Biochemist: A histidine sits in a loop amid the site on our target, a DUF1902 domain-containing protein from an unclassified Devosia.

The target sequence: MAKRAFYVRAKWDPTSRVYYTDSDIVGLHVEASTIEELEAIVMEVAPELIVSNHLSADDLVNKPMRELVPAILFEKPLAKAS

The starting nanobody: QVQLQESGGGLVQAGGSLRLSCAASGTTISNKAMGWYRQAPGKQREWVAGINRADSTDYADFVKGRFTISRDNAKNTVFLQMNSLKPEDTAVYYCNRDAIRRGEEDWPWGKGTQVTVSS

Predicted starting complex, target first:
Amino acid sequence: MAKRAFYVRAKWDPTSRVYYTDSDIVGLHVEASTIEELEAIVMEVAPELIVSNHLSADDLVNKPMRELVPAILFEKPLAKAS
Amino acid sequence: QVQLQESGGGLVQAGGSLRLSCAASGTTISNKAMGWYRQAPGKQREWVAGINRADSTDYADFVKGRFTISRDNAKNTVFLQMNSLKPEDTAVYYCNRDAIRRGEEDWPWGKGTQVTVSS
């Protein structure tokens, strides 16, 4: 089975002045006031959620550790003049 | 202080439907990710569904296709429409925030609302 890649897209809420996540990782809901903090929290918690929600027990037993580290594509919002 | 009050539970036959409500006070939910959780006797509380601040929804696999989370920001209320109920759905249902954040204290849990599904 090919290694799965997941995306995490950072979105900005201008009313609340908060970044929040849009992702195909089930259960990944992260919010932060800076993009750097958002990315740090995402990278800290996403592996556990991927293990819990996207890997089978068979994957955990039969794959080497390197194959269990998911590819996570973190997408920042577009830069704009401000 | 944040307070959460769940309602709408009850006894229902398998295959039936219920609509749960969660009224929030002490905060506005329109700028928050909100979620539903459940806890069956002898089990840990588990996440069921979430709705983010932009109304994007996400569901645990065991309820996908049967449950729908929604909210009414004017009423500061989150809902869980539960269809095709199974005995395995029997639990106390709770709402709470559904976002990982640093430096913020957890909200208190409400009393929950009991859902009992008979076969």

How do they meet?

Structural biologist: The structures and outcomes here are all computed predictions, not experimental measurements. Numbering is sequential, without an antibody scheme. The nanobody's CDR3 pairs its backbone with that histidine, target His29, and with strand residue Glu31, and reaches a target helix bearing Ile41, Glu44 and Val45. CDR2 meets target Asp13, Val18 and Tyr20, while framework Trp47 rests on target Val26.

Biochemist: What do Ile100→Val and Arg102→Ile do in CDR3?

Structural biologist: The modelled interface deteriorates. Ile100 makes that backbone pairing and packs against target Ile41 and Val45; Arg102 lies on Ile41 and forms a salt bridge with Glu44. The variant has no reliable placement, perhaps because valine reaches less far and isoleucine has no charge.

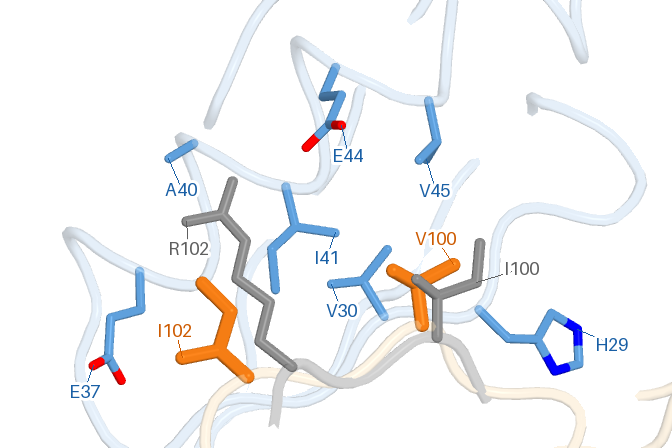
Ile100→Val and Arg102→Ile near target Ile41, Glu44 and Val45, with old side chains gray, new ones orange and target residues blue. Dashes in these pictures mark polar contacts in a single prediction; only those that persist from model to model count as bonds in the text.

Biochemist: And Asn52→Ser, Arg53→Ala and Asp58→Met in CDR2?

Structural biologist: That variant ranks far lower, without a dependable pose. Arg53 forms salt bridges with target Asp13 and Glu31, hydrogen-bonds to Ser16, and packs on Val18 and Tyr20. Asp58 hydrogen-bonds to the target's Gly27 backbone, while Asn52 makes only glancing contact. Considerable polar chemistry disappears at once, so no single change can be blamed.

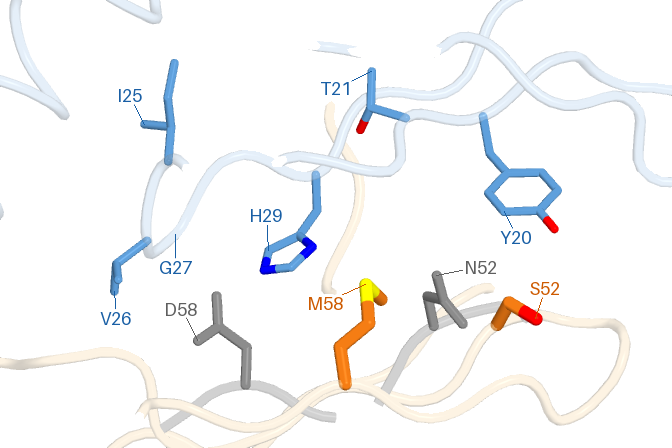
Asp58→Met and Asn52→Ser near target Tyr20, Val26, Gly27 and His29.

Biochemist: How about Arg53→Phe, Ala99→Lys and Arg102→Asn?

Structural biologist: Together they are predicted to be very harmful, leaving the binding mode uncertain. CDR3's Ala99 sits against target Glu31. Lysine there might complement the acid, but the variant gives up two arginines that form salt bridges.

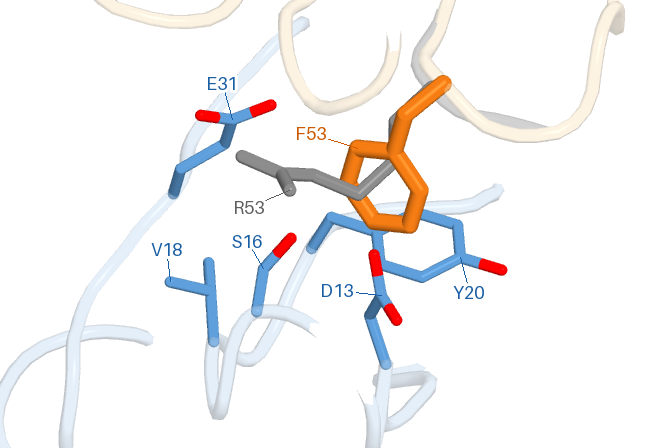
Arg53→Phe, overlaid on the earlier pose, near target Asp13, Tyr20 and Glu31.

Biochemist: What about Asn31→Thr in CDR1, with Ile100→Thr?

Structural biologist: It ranks lower, and no clear pose emerges. The nanobody's Asn31 only brushes target Ser16. My suspicion falls on position 100, where threonine offers a shorter, more polar side chain to the target's hydrophobic Ile41 and Val45.

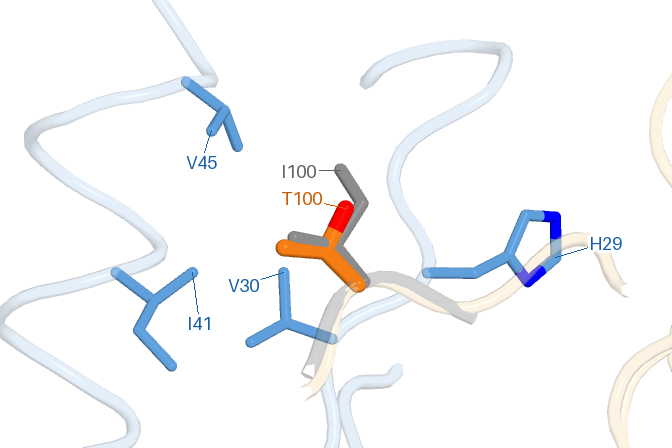
Ile100→Thr near target His29, Ile41 and Val45.

Biochemist: And Tyr59→Arg in CDR2?

Structural biologist: The modelled interface improves, and this becomes the working design. Both side chains merely graze target Val26, and neighbouring Asp58 stops packing on it. The contacts don't explain the gain.

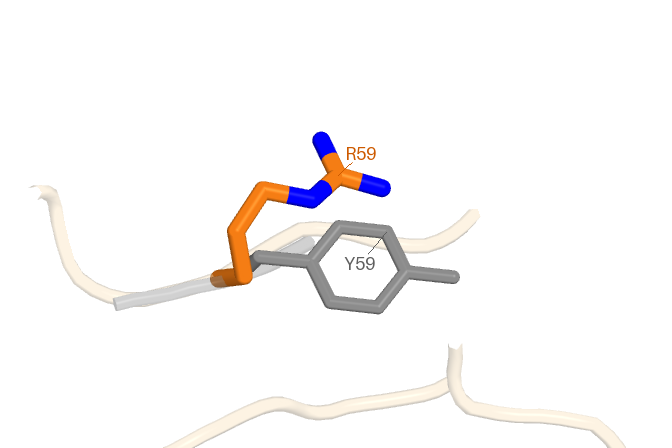
Tyr59→Arg, with no target residue close enough to draw.

Biochemist: What does Asn52→Ser do alone?

Structural biologist: It ranks far below the working design, with no trustworthy pose. Asn52's faint contact with target Tyr20 and Thr21 hardly accounts for that. The asparagine may instead help shape CDR2, and its loss could have sufficed to spoil the earlier triple change.

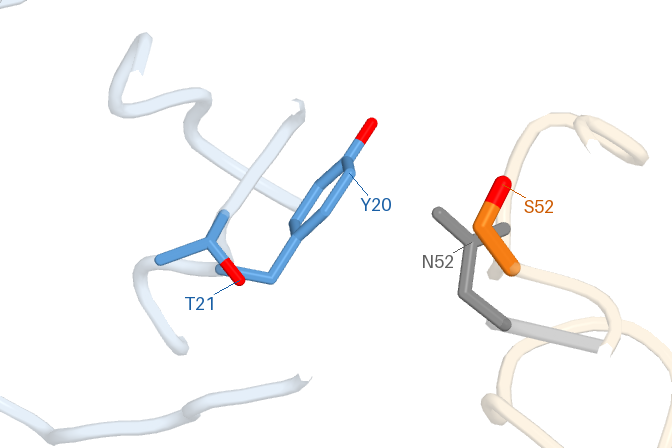
Asn52→Ser near target Tyr20 and Thr21.

Biochemist: Then Arg53→Ser with Ile100→Asn?

Structural biologist: The modelled interface deteriorates sharply, and the docking becomes unclear. Serine cannot replace arginine's salt bridges to target Asp13 and Glu31, and asparagine is a polar substitute against Ile41 and Val45. Either could be responsible.

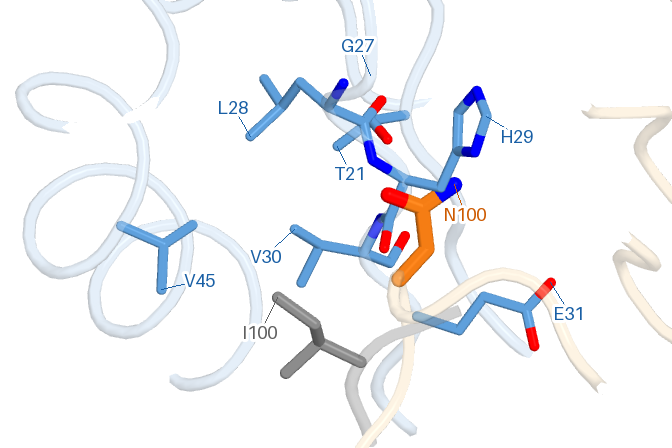
Ile100→Asn, overlaid on the earlier pose, near target His29, Val30 and Val45.

Biochemist: What happens with Asp58→Arg and, in CDR3, Arg101→Gly?

Structural biologist: The pair is predicted to be strongly harmful. In the working design, Asp58 hydrogen-bonds to target His29 and the Gly27 backbone, and Arg101 lies against target Glu31. No convincing pose remains, possibly because one change swaps a short acceptor for a long donor and the other removes a positive side chain beside an acid.

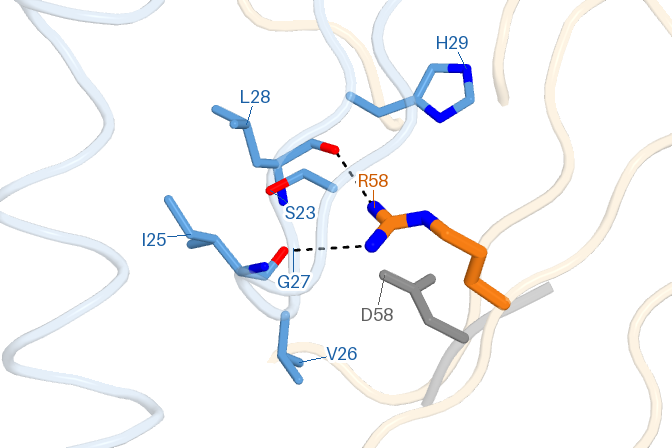
Asp58→Arg near target Val26, Gly27 and His29.

Biochemist: And Ala33→Glu in CDR1, with Arg53→Tyr and Ile100→Val?

Structural biologist: This ranks much lower, its placement unresolved. Ala33 lightly touches target Glu31, so glutamate could bring like charges together just as Arg53's countercharge disappears. The shorter side chain at 100 may contribute too.

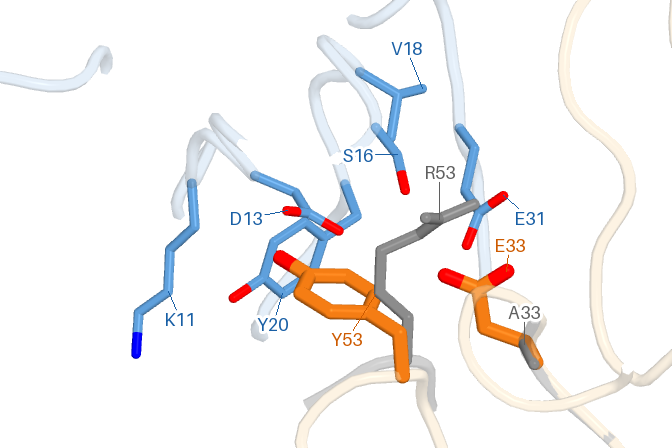
Arg53→Tyr and Ala33→Glu, overlaid on the earlier pose, near target Asp13, Tyr20 and Glu31.

Biochemist: How does Asp98→Trp fare in CDR3?

Structural biologist: The modelled interface deteriorates. Asp98 hydrogen-bonds to target His29 through backbone and side chain; tryptophan packs on His29 and Gly27 without those bonds. Ala33 gains packing on His29 and Ile100 on target Val30, but Trp47 and Asp58 lose their respective packing and hydrogen bond with His29. The bulky ring seems to disturb the arrangement around the histidine.

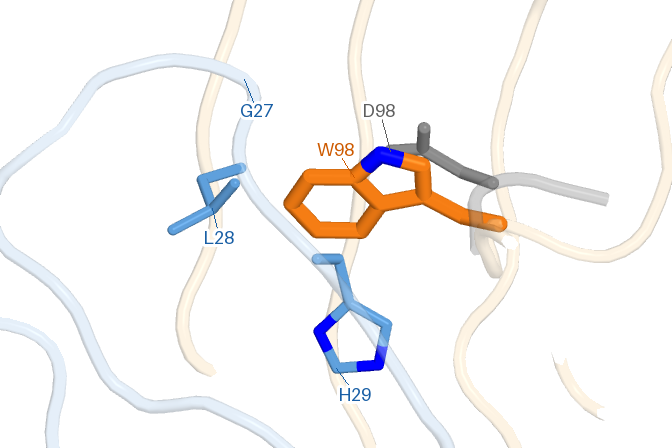
Asp98→Trp near target Gly27, Leu28 and His29.

Biochemist: And Asp98→Gly with Arg101→Lys?

Structural biologist: They are predicted to be helpful, and both join the working design. Gly98 scarcely touches target His29; Asp58 and Ala99 now pack against it, though Trp47 no longer does. Lys101 keeps the contact with target Glu31, on which Arg53 now also packs. Glycine may give its neighbours room, but the two changes share the credit.

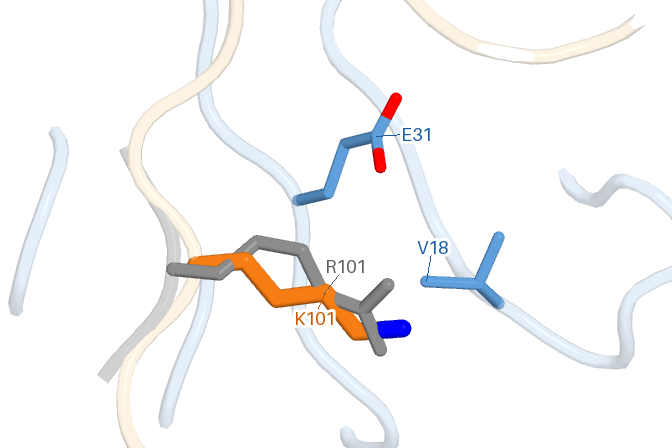
Arg101→Lys near target Val18 and Glu31.

Biochemist: What about Ala33→Gly, with Glu105→Pro and Asp106→Glu in CDR3?

Structural biologist: The variant ranks higher, so all three are carried forward. Gly33's backbone hydrogen-bonds to target Glu31, and the nanobody's Arg97 gains a salt bridge with that glutamate, while Arg53 loses its packing on it. Removing a methyl may allow a closer approach. Positions 105 and 106 make no lasting target contact before or after, but could influence the loop's shape.

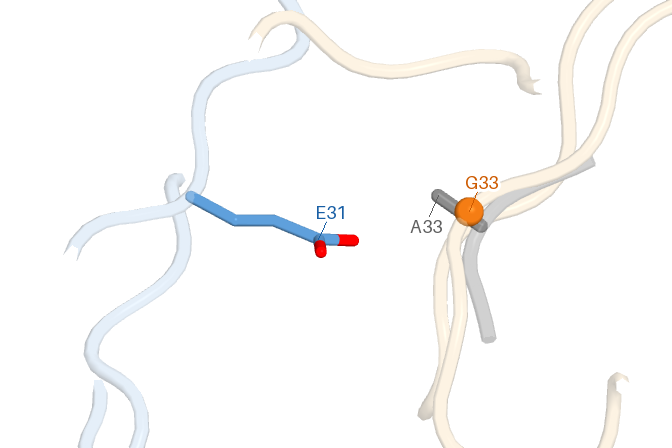
Ala33→Gly near target Glu31.

Biochemist: Next, Lys32→His in CDR1, Asp58→Ser and Arg102→His?

Structural biologist: The modelled interface deteriorates badly, with no settled pose. Lys32 only skims target Glu31. The likelier losses are Asp58's hydrogen bonds to target Gly27 and His29, and Arg102's salt bridge to Glu44, which a shorter, mostly neutral histidine would struggle to replace.

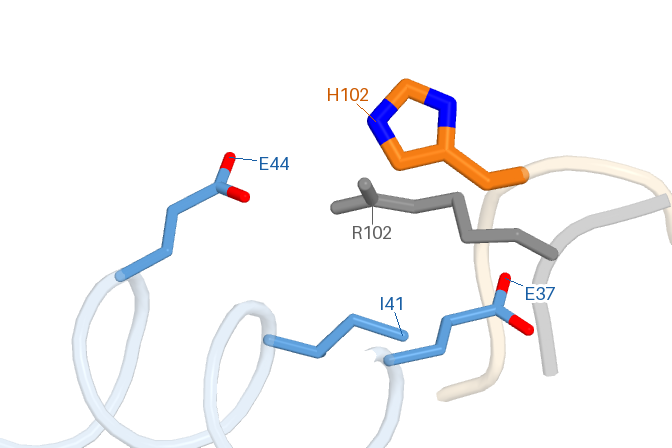
Arg102→His, overlaid on the earlier pose, near target Glu37, Ile41 and Glu44.

Biochemist: And Arg102→Asn by itself?

Structural biologist: That change is predicted to be very harmful, leaving no credible placement. Arginine offers both a long chain to lie on target Ile41 and a charge for Glu44. Asparagine has neither, and isoleucine and histidine also lack that combination, which suggests a common cause.

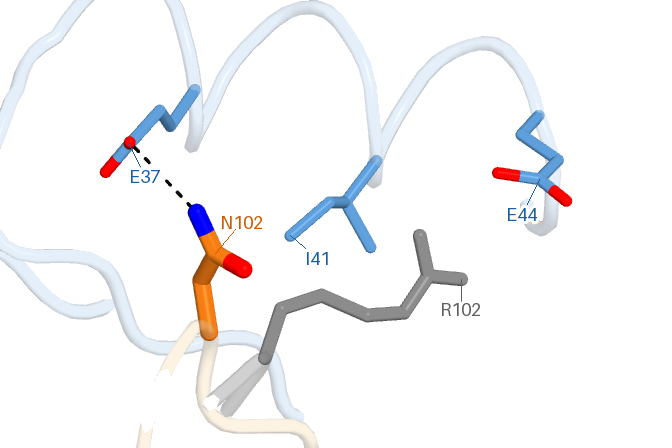
Arg102→Asn near target Glu37, Ile41 and Glu44.

Biochemist: What of Asn31→Phe, Ile100→Tyr and Arg102→His?

Structural biologist: They rank far lower, with the pose in doubt. Tyrosine may be too bulky where Ile100 meets target Ile41 and Val45, and Asn31's contact with target Ser16 is marginal. Losing Arg102 could explain the result by itself.

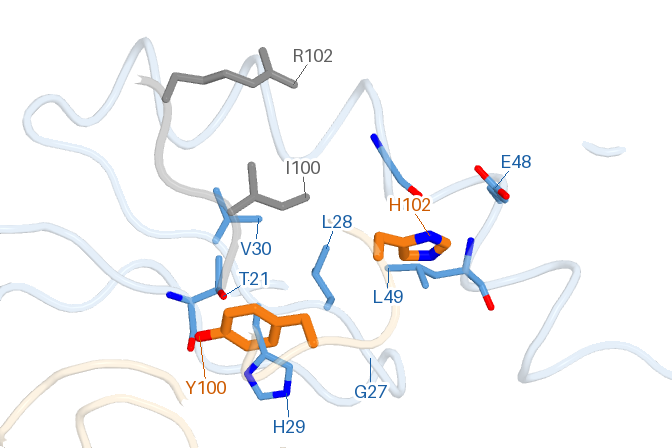
Ile100→Tyr and Arg102→His, overlaid on the earlier pose, near target His29, Val45 and Glu48.

Biochemist: And Asn31→Gln, Asn52→Ile and Ile100→Val?

Structural biologist: The modelled interface deteriorates severely, and no firm pose appears. Both asparagines touch the target only lightly, but Asn52 has already looked sensitive, and valine may weaken the packing on target Ile41 and Val45. Their effects cannot be separated.

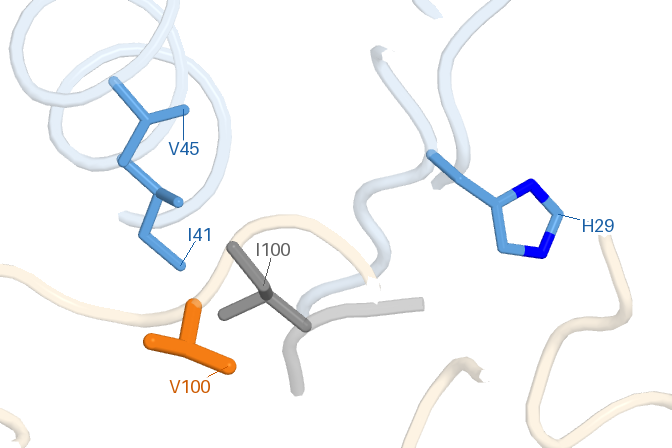
Ile100→Val near target His29, Ile41 and Val45.

Biochemist: Which design comes out best overall?

Structural biologist: The one carrying Ala33→Gly, Tyr59→Arg, Asp98→Gly, Arg101→Lys, Glu105→Pro and Asp106→Glu. It ranks far above the start, although confidence in its predicted interface is moderate.

Its sequence: QVQLQESGGGLVQAGGSLRLSCAASGTTISNKGMGWYRQAPGKQREWVAGINRADSTDRADFVKGRFTISRDNAKNTVFLQMNSLKPEDTAVYYCNRGAIKRGEPEWPWGKGTQVTVSS

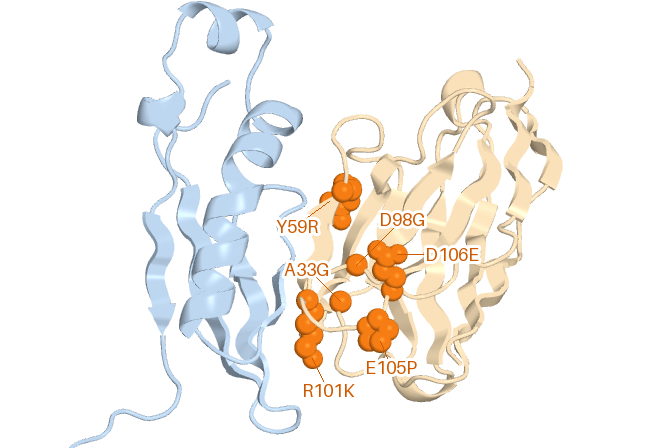
The final complex, with the target pale blue, the nanobody pale orange and side chains differing from the start as orange spheres.

Biochemist: So what does this target want from a binder?

Structural biologist: The predictions favor positive side chains facing its acids: Arg102 for target Glu44, Arg53 for Asp13 and Glu31, and Arg97 and Lys101 also beside Glu31. They favor Ile100, pairing its backbone with target His29 and Glu31 while packing on Ile41 and Val45, and Asp58 as a hydrogen-bond partner for Gly27 and His29. Small residues at 33, 98 and 99 appear to suit the space around the target's histidine and Glu31. Asn52 and Arg59 are favored for reasons their contacts don't reveal.

The clearest things to avoid, each seen alone, are asparagine at 102, serine at 52 and tryptophan at 98. Replacing Arg53, Asp58 or Ile100 also looks unfavorable, though those positions only ever change in company.